Ranking minibinder variants against the tail terminator

This site on the tail terminator poses a problem of fit: a helix must cover strands rich in nonpolar side chains while also meeting polar and charged groups at their edges.

Target: MTADNELVELRGELADVIAGPMPADLTVYDHVPARVQLPAAFVMAGQPYLEAGQSFGSSIVRYGVVLLTQPSLNADETDQLDRQLMRIQRRLLAAGYVVERIDRPEIQDLNGAEVLATALNVALDAAFD

Starting binder: SIPIVRLTKKQALEKAKEEGQVKPEDVEESMKEEEITPEIVAILYIIKVFLQEKFNVIVIIEN

The predicted pose of the binder on its target:
Amino acid sequence: MTADNELVELRGELADVIAGPMPADLTVYDHVPARVQLPAAFVMAGQPYLEAGQSFGSSIVRYGVVLLTQPSLNADETDQLDRQLMRIQRRLLAAGYVVERIDRPEIQDLNGAEVLATALNVALDAAFD
Amino acid sequence: SIPIVRLTKKQALEKAKEEGQVKPEDVEESMKEEEITPEIVAILYIIKVFLQEKFNVIVIIEN
């Protein structure tokens, strides 16, 4: 049997975990789309992508997750991002992922257009066959 | 020290295409947009994060 691309499958599963139960509260992409709907999360290969795992025959797989929202000038919007991050972290932990790092949210500005963005490093000890 | 790399929108999209992170047709669509929107900023930030992590550099996207 030709090996399936289990890394692609794992990336898709991670995207589903981040999106959460229905209805989804953000749009999650496992690739860079031509058009982005905010709020959004993107899942990408992490660094290092694969390492030897804790158990024989397992690997630690890492993904980067980027969370993007439209910014607001008031405190309620800052709290909203924090609540989103906590929901995502809880979903990840419940599914067996380790959240290794959540970066400080920062406003990204280019030519007057703004996005509030943060990144997460996520790891999973996975067995490939 | 960590090197700093400065990229325009066009350069960032081209580099992302070279690294297999965006489909060529999506690059063409994004390059046609003259206006910088929050959606374009989002795409460029993702590319920035990817490049910084892969190459251990600081990337600055500039217009």
């Amino acid at each position: 049997m030709t090996a399936d691309n289990e890394l692609v499958e794992l990336r898709g599963e991670l995207a589903d975990v981040i999106a959460g139960p229905m209805p989804a509260d953000l749009t999650v992409y496992d690739h860079v789309p031509a058009r982005v709907q905010l709020p959004a999360a993107f899942v990408m290969a992490g660094q290092p992508y694969l390492e030897a795992g804790q158990s024989f025959g397992s690997s630690i797989v890492r993904y980067g997750v980027v969370l993007l929202t439209q910014p607001s000038l008031n405190a309620d919007e800052t709290d909203q991002l924090d609540r989103q991050l906590m929901r995502i972290q809880r979903r990840l932990l419940a599914a067996g992922y380790v959240v290794e790092r959540i970066d400080r949210p920062e406003i990204q500005d280019l030519n007057g257009a703004e996005v509030l963005a943060t990144a997460l490093n996520v790891a999973l000890d996975a067995a490939f066959d | 020290s960590i090197p700093i790399v400065r990229l325009t929108k066009k350069q960032a999209l081209e580099k992302a295409k070279e690294e297999g992170q965006v489909k060529p047709e999506d690059v063409e669509e994004s390059m046609k947009e003259e206006e910088i929107t929050p959606e374009i900023v989002a795409i460029l930030y993702i590319i920035k994060v990817f490049l910084q992590e892969k190459f251990n550099v600081i990337v600055i996207i500039e217009n």

The binder's third helix lies across target F42, M44, V66 and L68, while its second helix and a nearby loop meet the target loop around V32 to R35. All structures and binding changes here are computed, and none is measured in the lab. Residues belong to the binder unless marked as the target's.

1. Determine whether binding rises after V22M. Prediction: Yes, it rises sharply. This loop residue touches target V32 both before and after, and the longer, flexible methionine probably fits it better. E29 also gains contact with target A34, and S30 hydrogen-bonds to that residue's backbone. This variant becomes the running best.

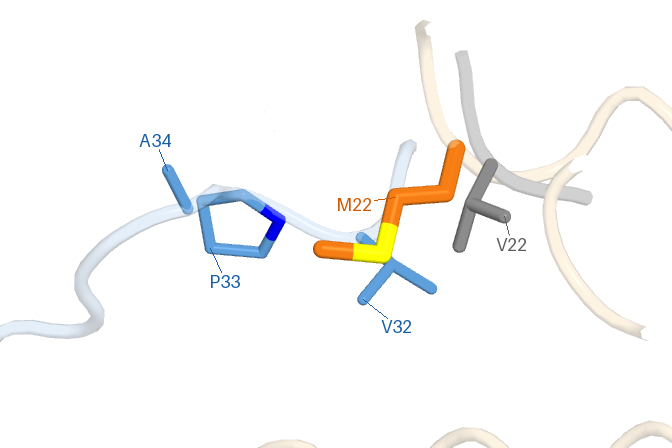
V22M near target V32, P33 and A34, with the old side chain gray, the new one orange and target residues blue. Throughout, dashed lines are the polar contacts of just the one model drawn; the text follows the consensus of the predictions, so the two can differ.

2. Is A42W+I47Y an upgrade over the running best for binding? Prediction: No, it's a severe downgrade. In the third helix, A42 rests against target L68 and I47 against target V32. With both enlarged, the binder has no reliable placement. Crowding is plausible, but neither substitution can be blamed alone.

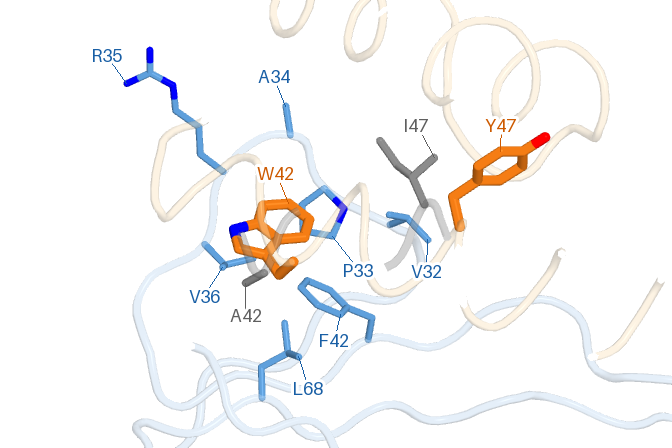
A42W+I47Y near target V32, V36, F42 and L68.

3. If S30V+I46A went into the binder, would the complex be more or less stable? Prediction: Much more stable. In the second helix, V30 trades serine's hydrogen bond to the backbone of target A34 for nonpolar contact with that residue. In the third, A46 keeps target F42 and touches target M44 instead of L68. A smaller side chain may let the helix settle better, though the two effects cannot be separated. Both substitutions carry forward.

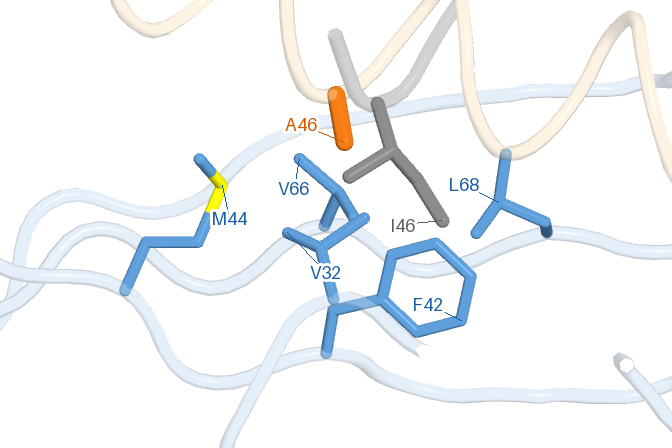
I46A near target F42, M44 and L68.

4. If Y45Q+E53Q were made, would binding suffer? Prediction: Yes, it would suffer. Y45 spreads from the third helix across target V66, L68, Q108, A117 and T118, whereas glutamine misses target V66 and T118. Farther along, the salt bridge from E53 to target R101 gives way to a hydrogen bond with target N121. Losing either the ring or the charge could be responsible.

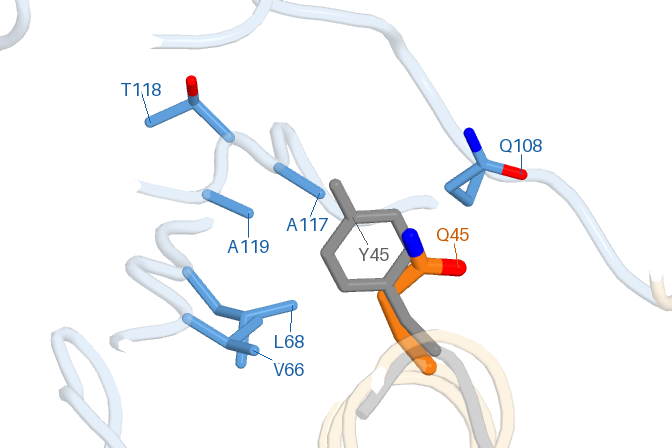
Y45Q near target V66, L68, Q108 and T118.

5. Determine whether binding rises after A42E+K54A. Prediction: No, it falls steeply. K54, in the third helix, only grazes target Q47 beforehand, while A42 sits against target L68. The variant yields no dependable structure, but burying a larger, charged group beside leucine seems the likelier problem.

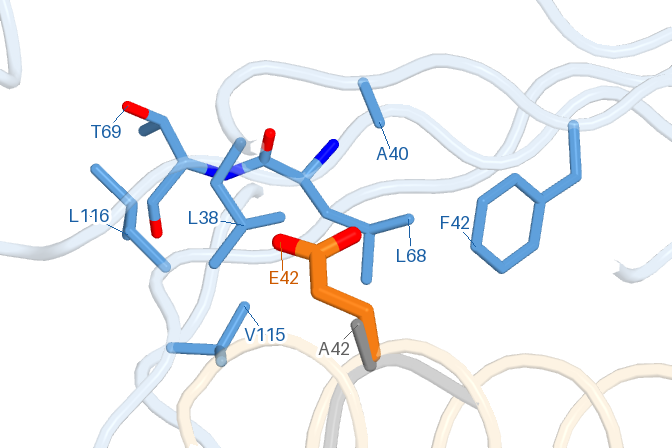
A42E, overlaid on the earlier design's pose, near target L38, F42 and L68.

6. Is Y45N+I61Y an upgrade for binding? Prediction: No, it's a large downgrade. Of tyrosine's partners, the short, polar N45 retains only target L68 and Q108. V49 also loses target A119, and N63 its hydrogen bond to target N111. Strand position 61 merely brushes target L110 either way, so suspicion falls on the missing ring at 45.

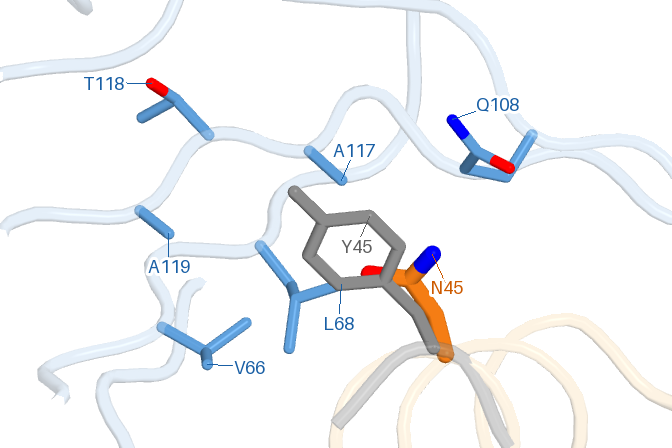
Y45N near target V66, L68, Q108 and A117.

7. With M22Y+V30S, would the complex be more or less stable? Prediction: Less stable. Y22 keeps target V32 and adds contact with target P33, including a hydrogen bond to its backbone. However, S30 has no lasting partner where valine touched target A34, and F50 loses target M44 as V49 gains it. The losses may outweigh the new contacts.

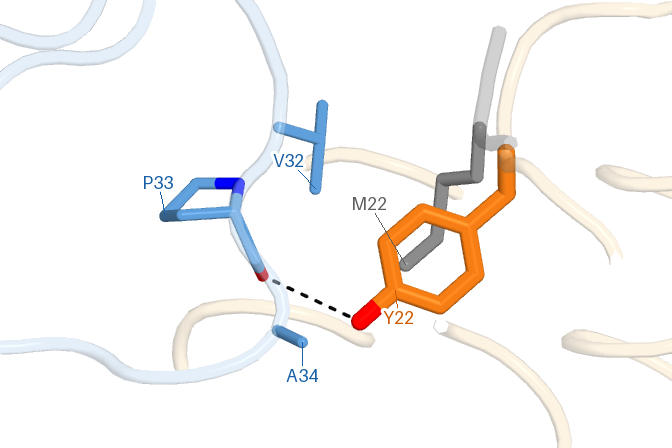
M22Y near target V32, P33 and A34.

8. If Q21V+K54S were made, would binding suffer? Prediction: No, it would improve. Loop residue Q21 only skims target V32, M44 and A45, whereas valine settles against target V32. A46 also gains target V32, and V49 gains target M44. Position 54 stays at the fringe of target Q47, so a better nonpolar cluster around V21 is the likelier cause. Both substitutions join the running best.

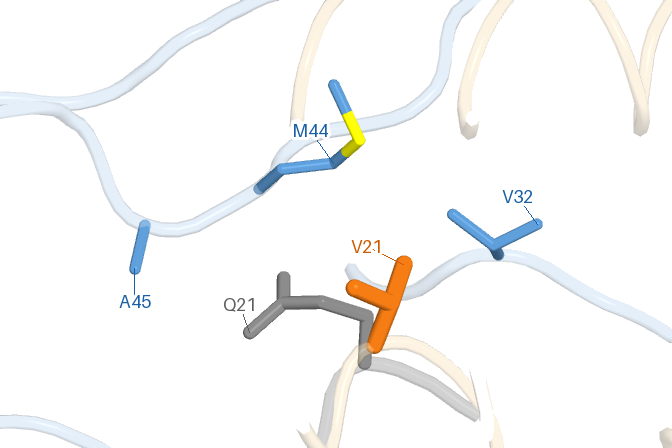
Q21V near target V32, M44 and A45.

9. Determine whether binding rises after D26P+A42Q. Prediction: No, it falls sharply. D26 ordinarily touches target A34 and A42 touches target L68, but the variant's placement is too uncertain to assign contacts. Proline may distort the second helix, glutamine may crowd the leucine, or both.

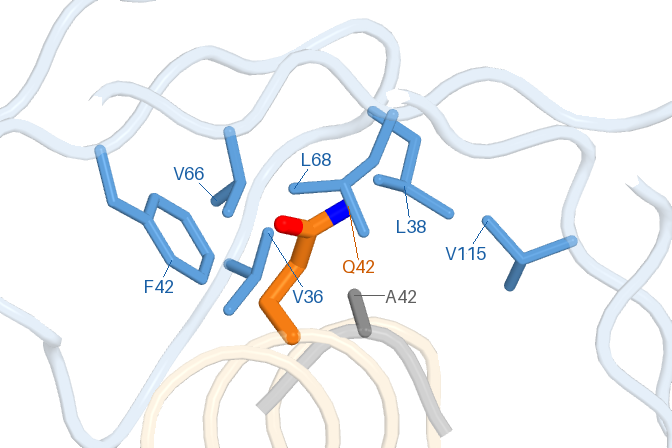
A42Q, overlaid on the earlier design's pose, near target F42, L68 and V115.

10. Is A46T+E53M an upgrade for binding? Prediction: No, it's a downgrade. T46 retains target F42 but loses target V32 and M44. M53 reaches target G46 and G64 and makes a backbone hydrogen bond to target Q47, but gives up the salt bridge to target R101. The branched threonine or the missing charge could explain the decline.

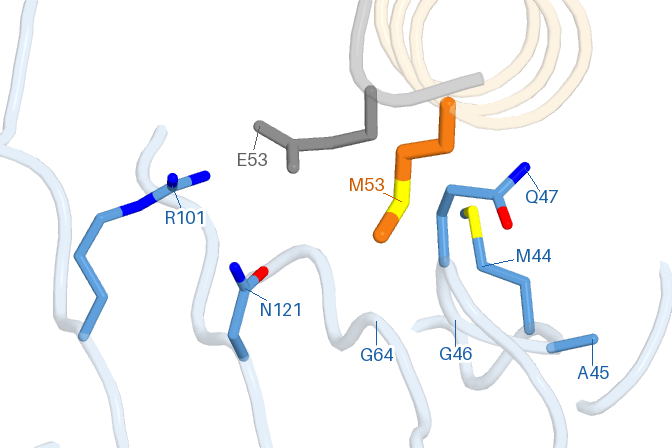
E53M near target G46, Q47, G64 and R101.

11. If D26E went into the binder, would the complex be more or less stable? Prediction: About equally stable. Both acids lie against target A34 and carry the same charge, so the extra methylene apparently adds little. The running best keeps D26.

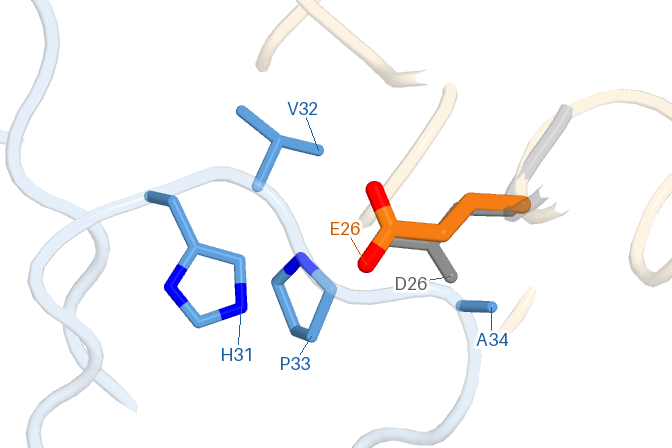
D26E near target P33 and A34.

12. If A42F+I43F were made, would binding suffer? Prediction: Yes, it would suffer badly. Beforehand, A42 meets target L68 and its helix neighbour I43 meets target A34 and V36. No trustworthy arrangement emerges afterward, suggesting too little room for one or both rings.

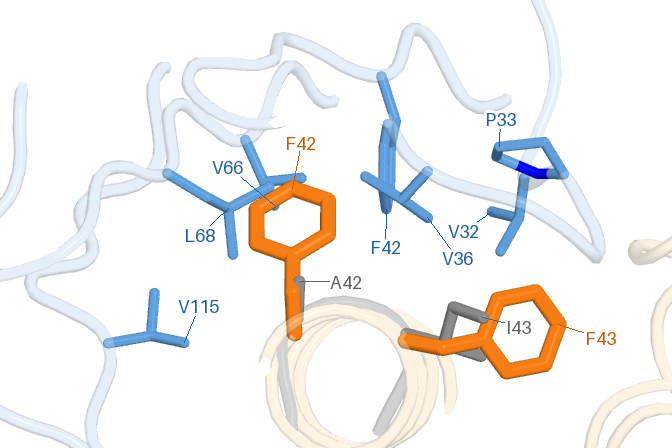
A42F+I43F, overlaid on the earlier design's pose, near target V36, F42 and L68.

13. Determine whether binding rises after A46V. Prediction: No, it falls. Valine keeps target F42 but exchanges target V32 and M44 for V66. Although I43 gains target V32, contacts from E29, E39 and Y45 to target R35, V36 and T118, respectively, disappear. This lone substitution suggests that even modest bulk at 46 shifts the wider interface.

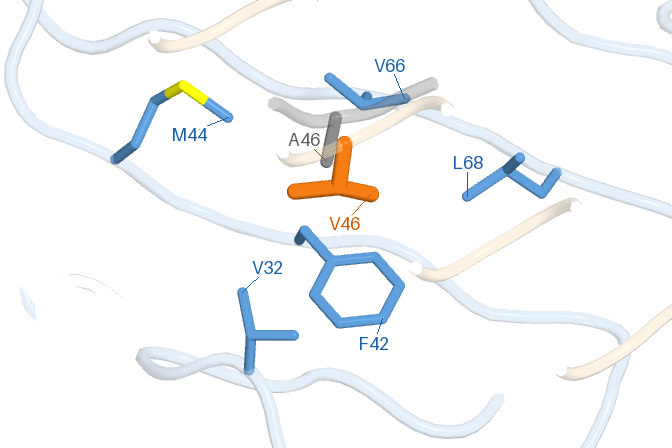
A46V near target V32, F42, M44 and V66.

14. Is K15L+A46V an upgrade for binding? Prediction: No, it's a downgrade. Position 15, in the first helix, makes no persistent target contact as either residue. The contact changes repeat those of A46V alone, so valine probably accounts for the loss.

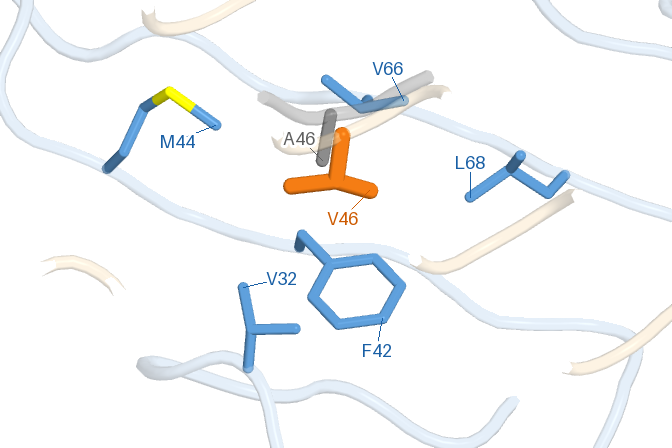
A46V beside target F42, M44, V66 and L68.

15. With A42L+I61K, would the complex be more or less stable? Prediction: Far less stable. The variant cannot be placed with confidence. Since I61 hardly reaches target L110 while A42 directly faces target L68, excess size at 42 is the likelier cause, even with a nonpolar side chain.

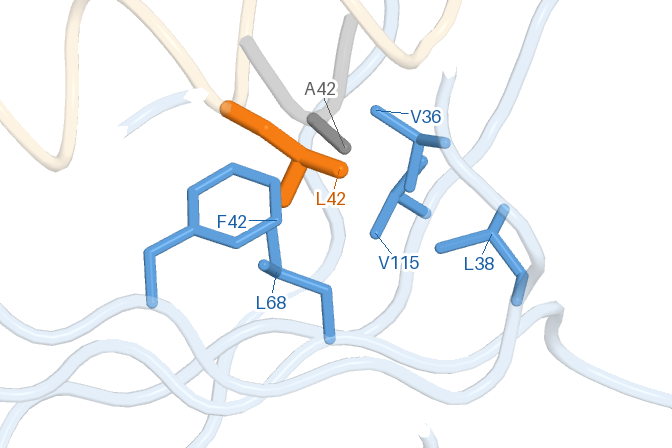
A42L, overlaid on the earlier design's pose, near target L38, F42 and L68.

16. If E39R+A46Y were made, would binding suffer? Prediction: Yes, it would suffer greatly. E39, early in the third helix, lies against target V36 and L38, and A46 fits among target V32, F42 and M44. The variant's own contacts are uncertain. Tyrosine probably overfills alanine's space, though the charge reversal may contribute.

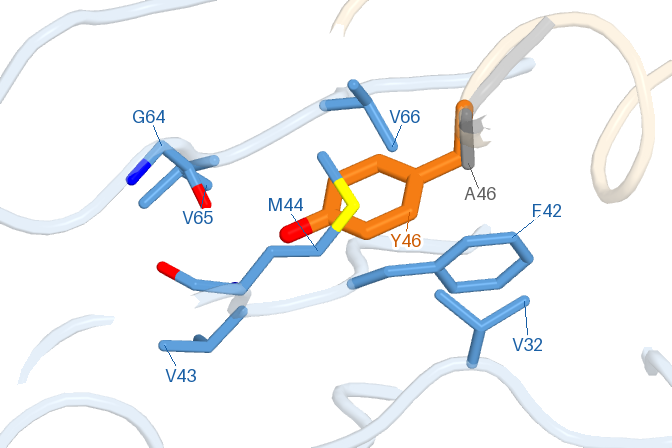
A46Y, overlaid on the earlier design's pose, near target V32, F42 and M44.

The best design overall is variant 8, which carries Q21V+V22M+S30V+I46A+K54S and is predicted to bind far better than the start.

Final binder: SIPIVRLTKKQALEKAKEEGVMKPEDVEEVMKEEEITPEIVAILYAIKVFLQESFNVIVIIEN

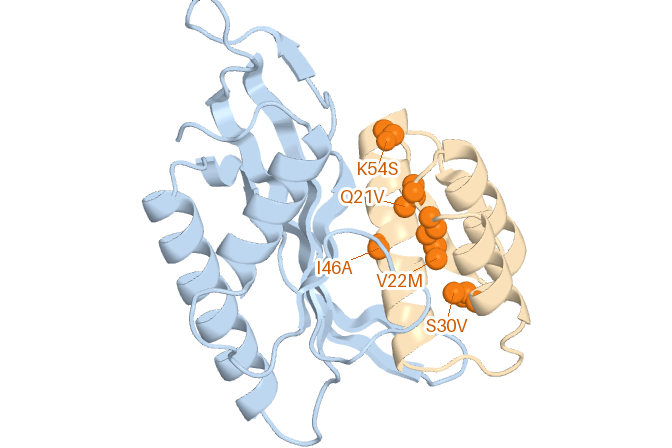
The final complex, with the target pale blue, the binder pale orange and side chains that differ from the start as orange spheres.

For this target, the predictions favor a helix with small residues where it meets the strands: alanine at 42, against target L68, and at 46, against target F42 and M44. Beside them they favor a broad aromatic at 45 and probably an acid at 53 to pair with target R101. Nonpolar side chains at 21, 22 and 30 suit target V32 and A34, while either acid serves at 26. The predictions discourage added bulk at 42 or 46 and smaller polar groups at 45, although the evidence for 21, 30, 42, 45 and 53 comes only from paired substitutions.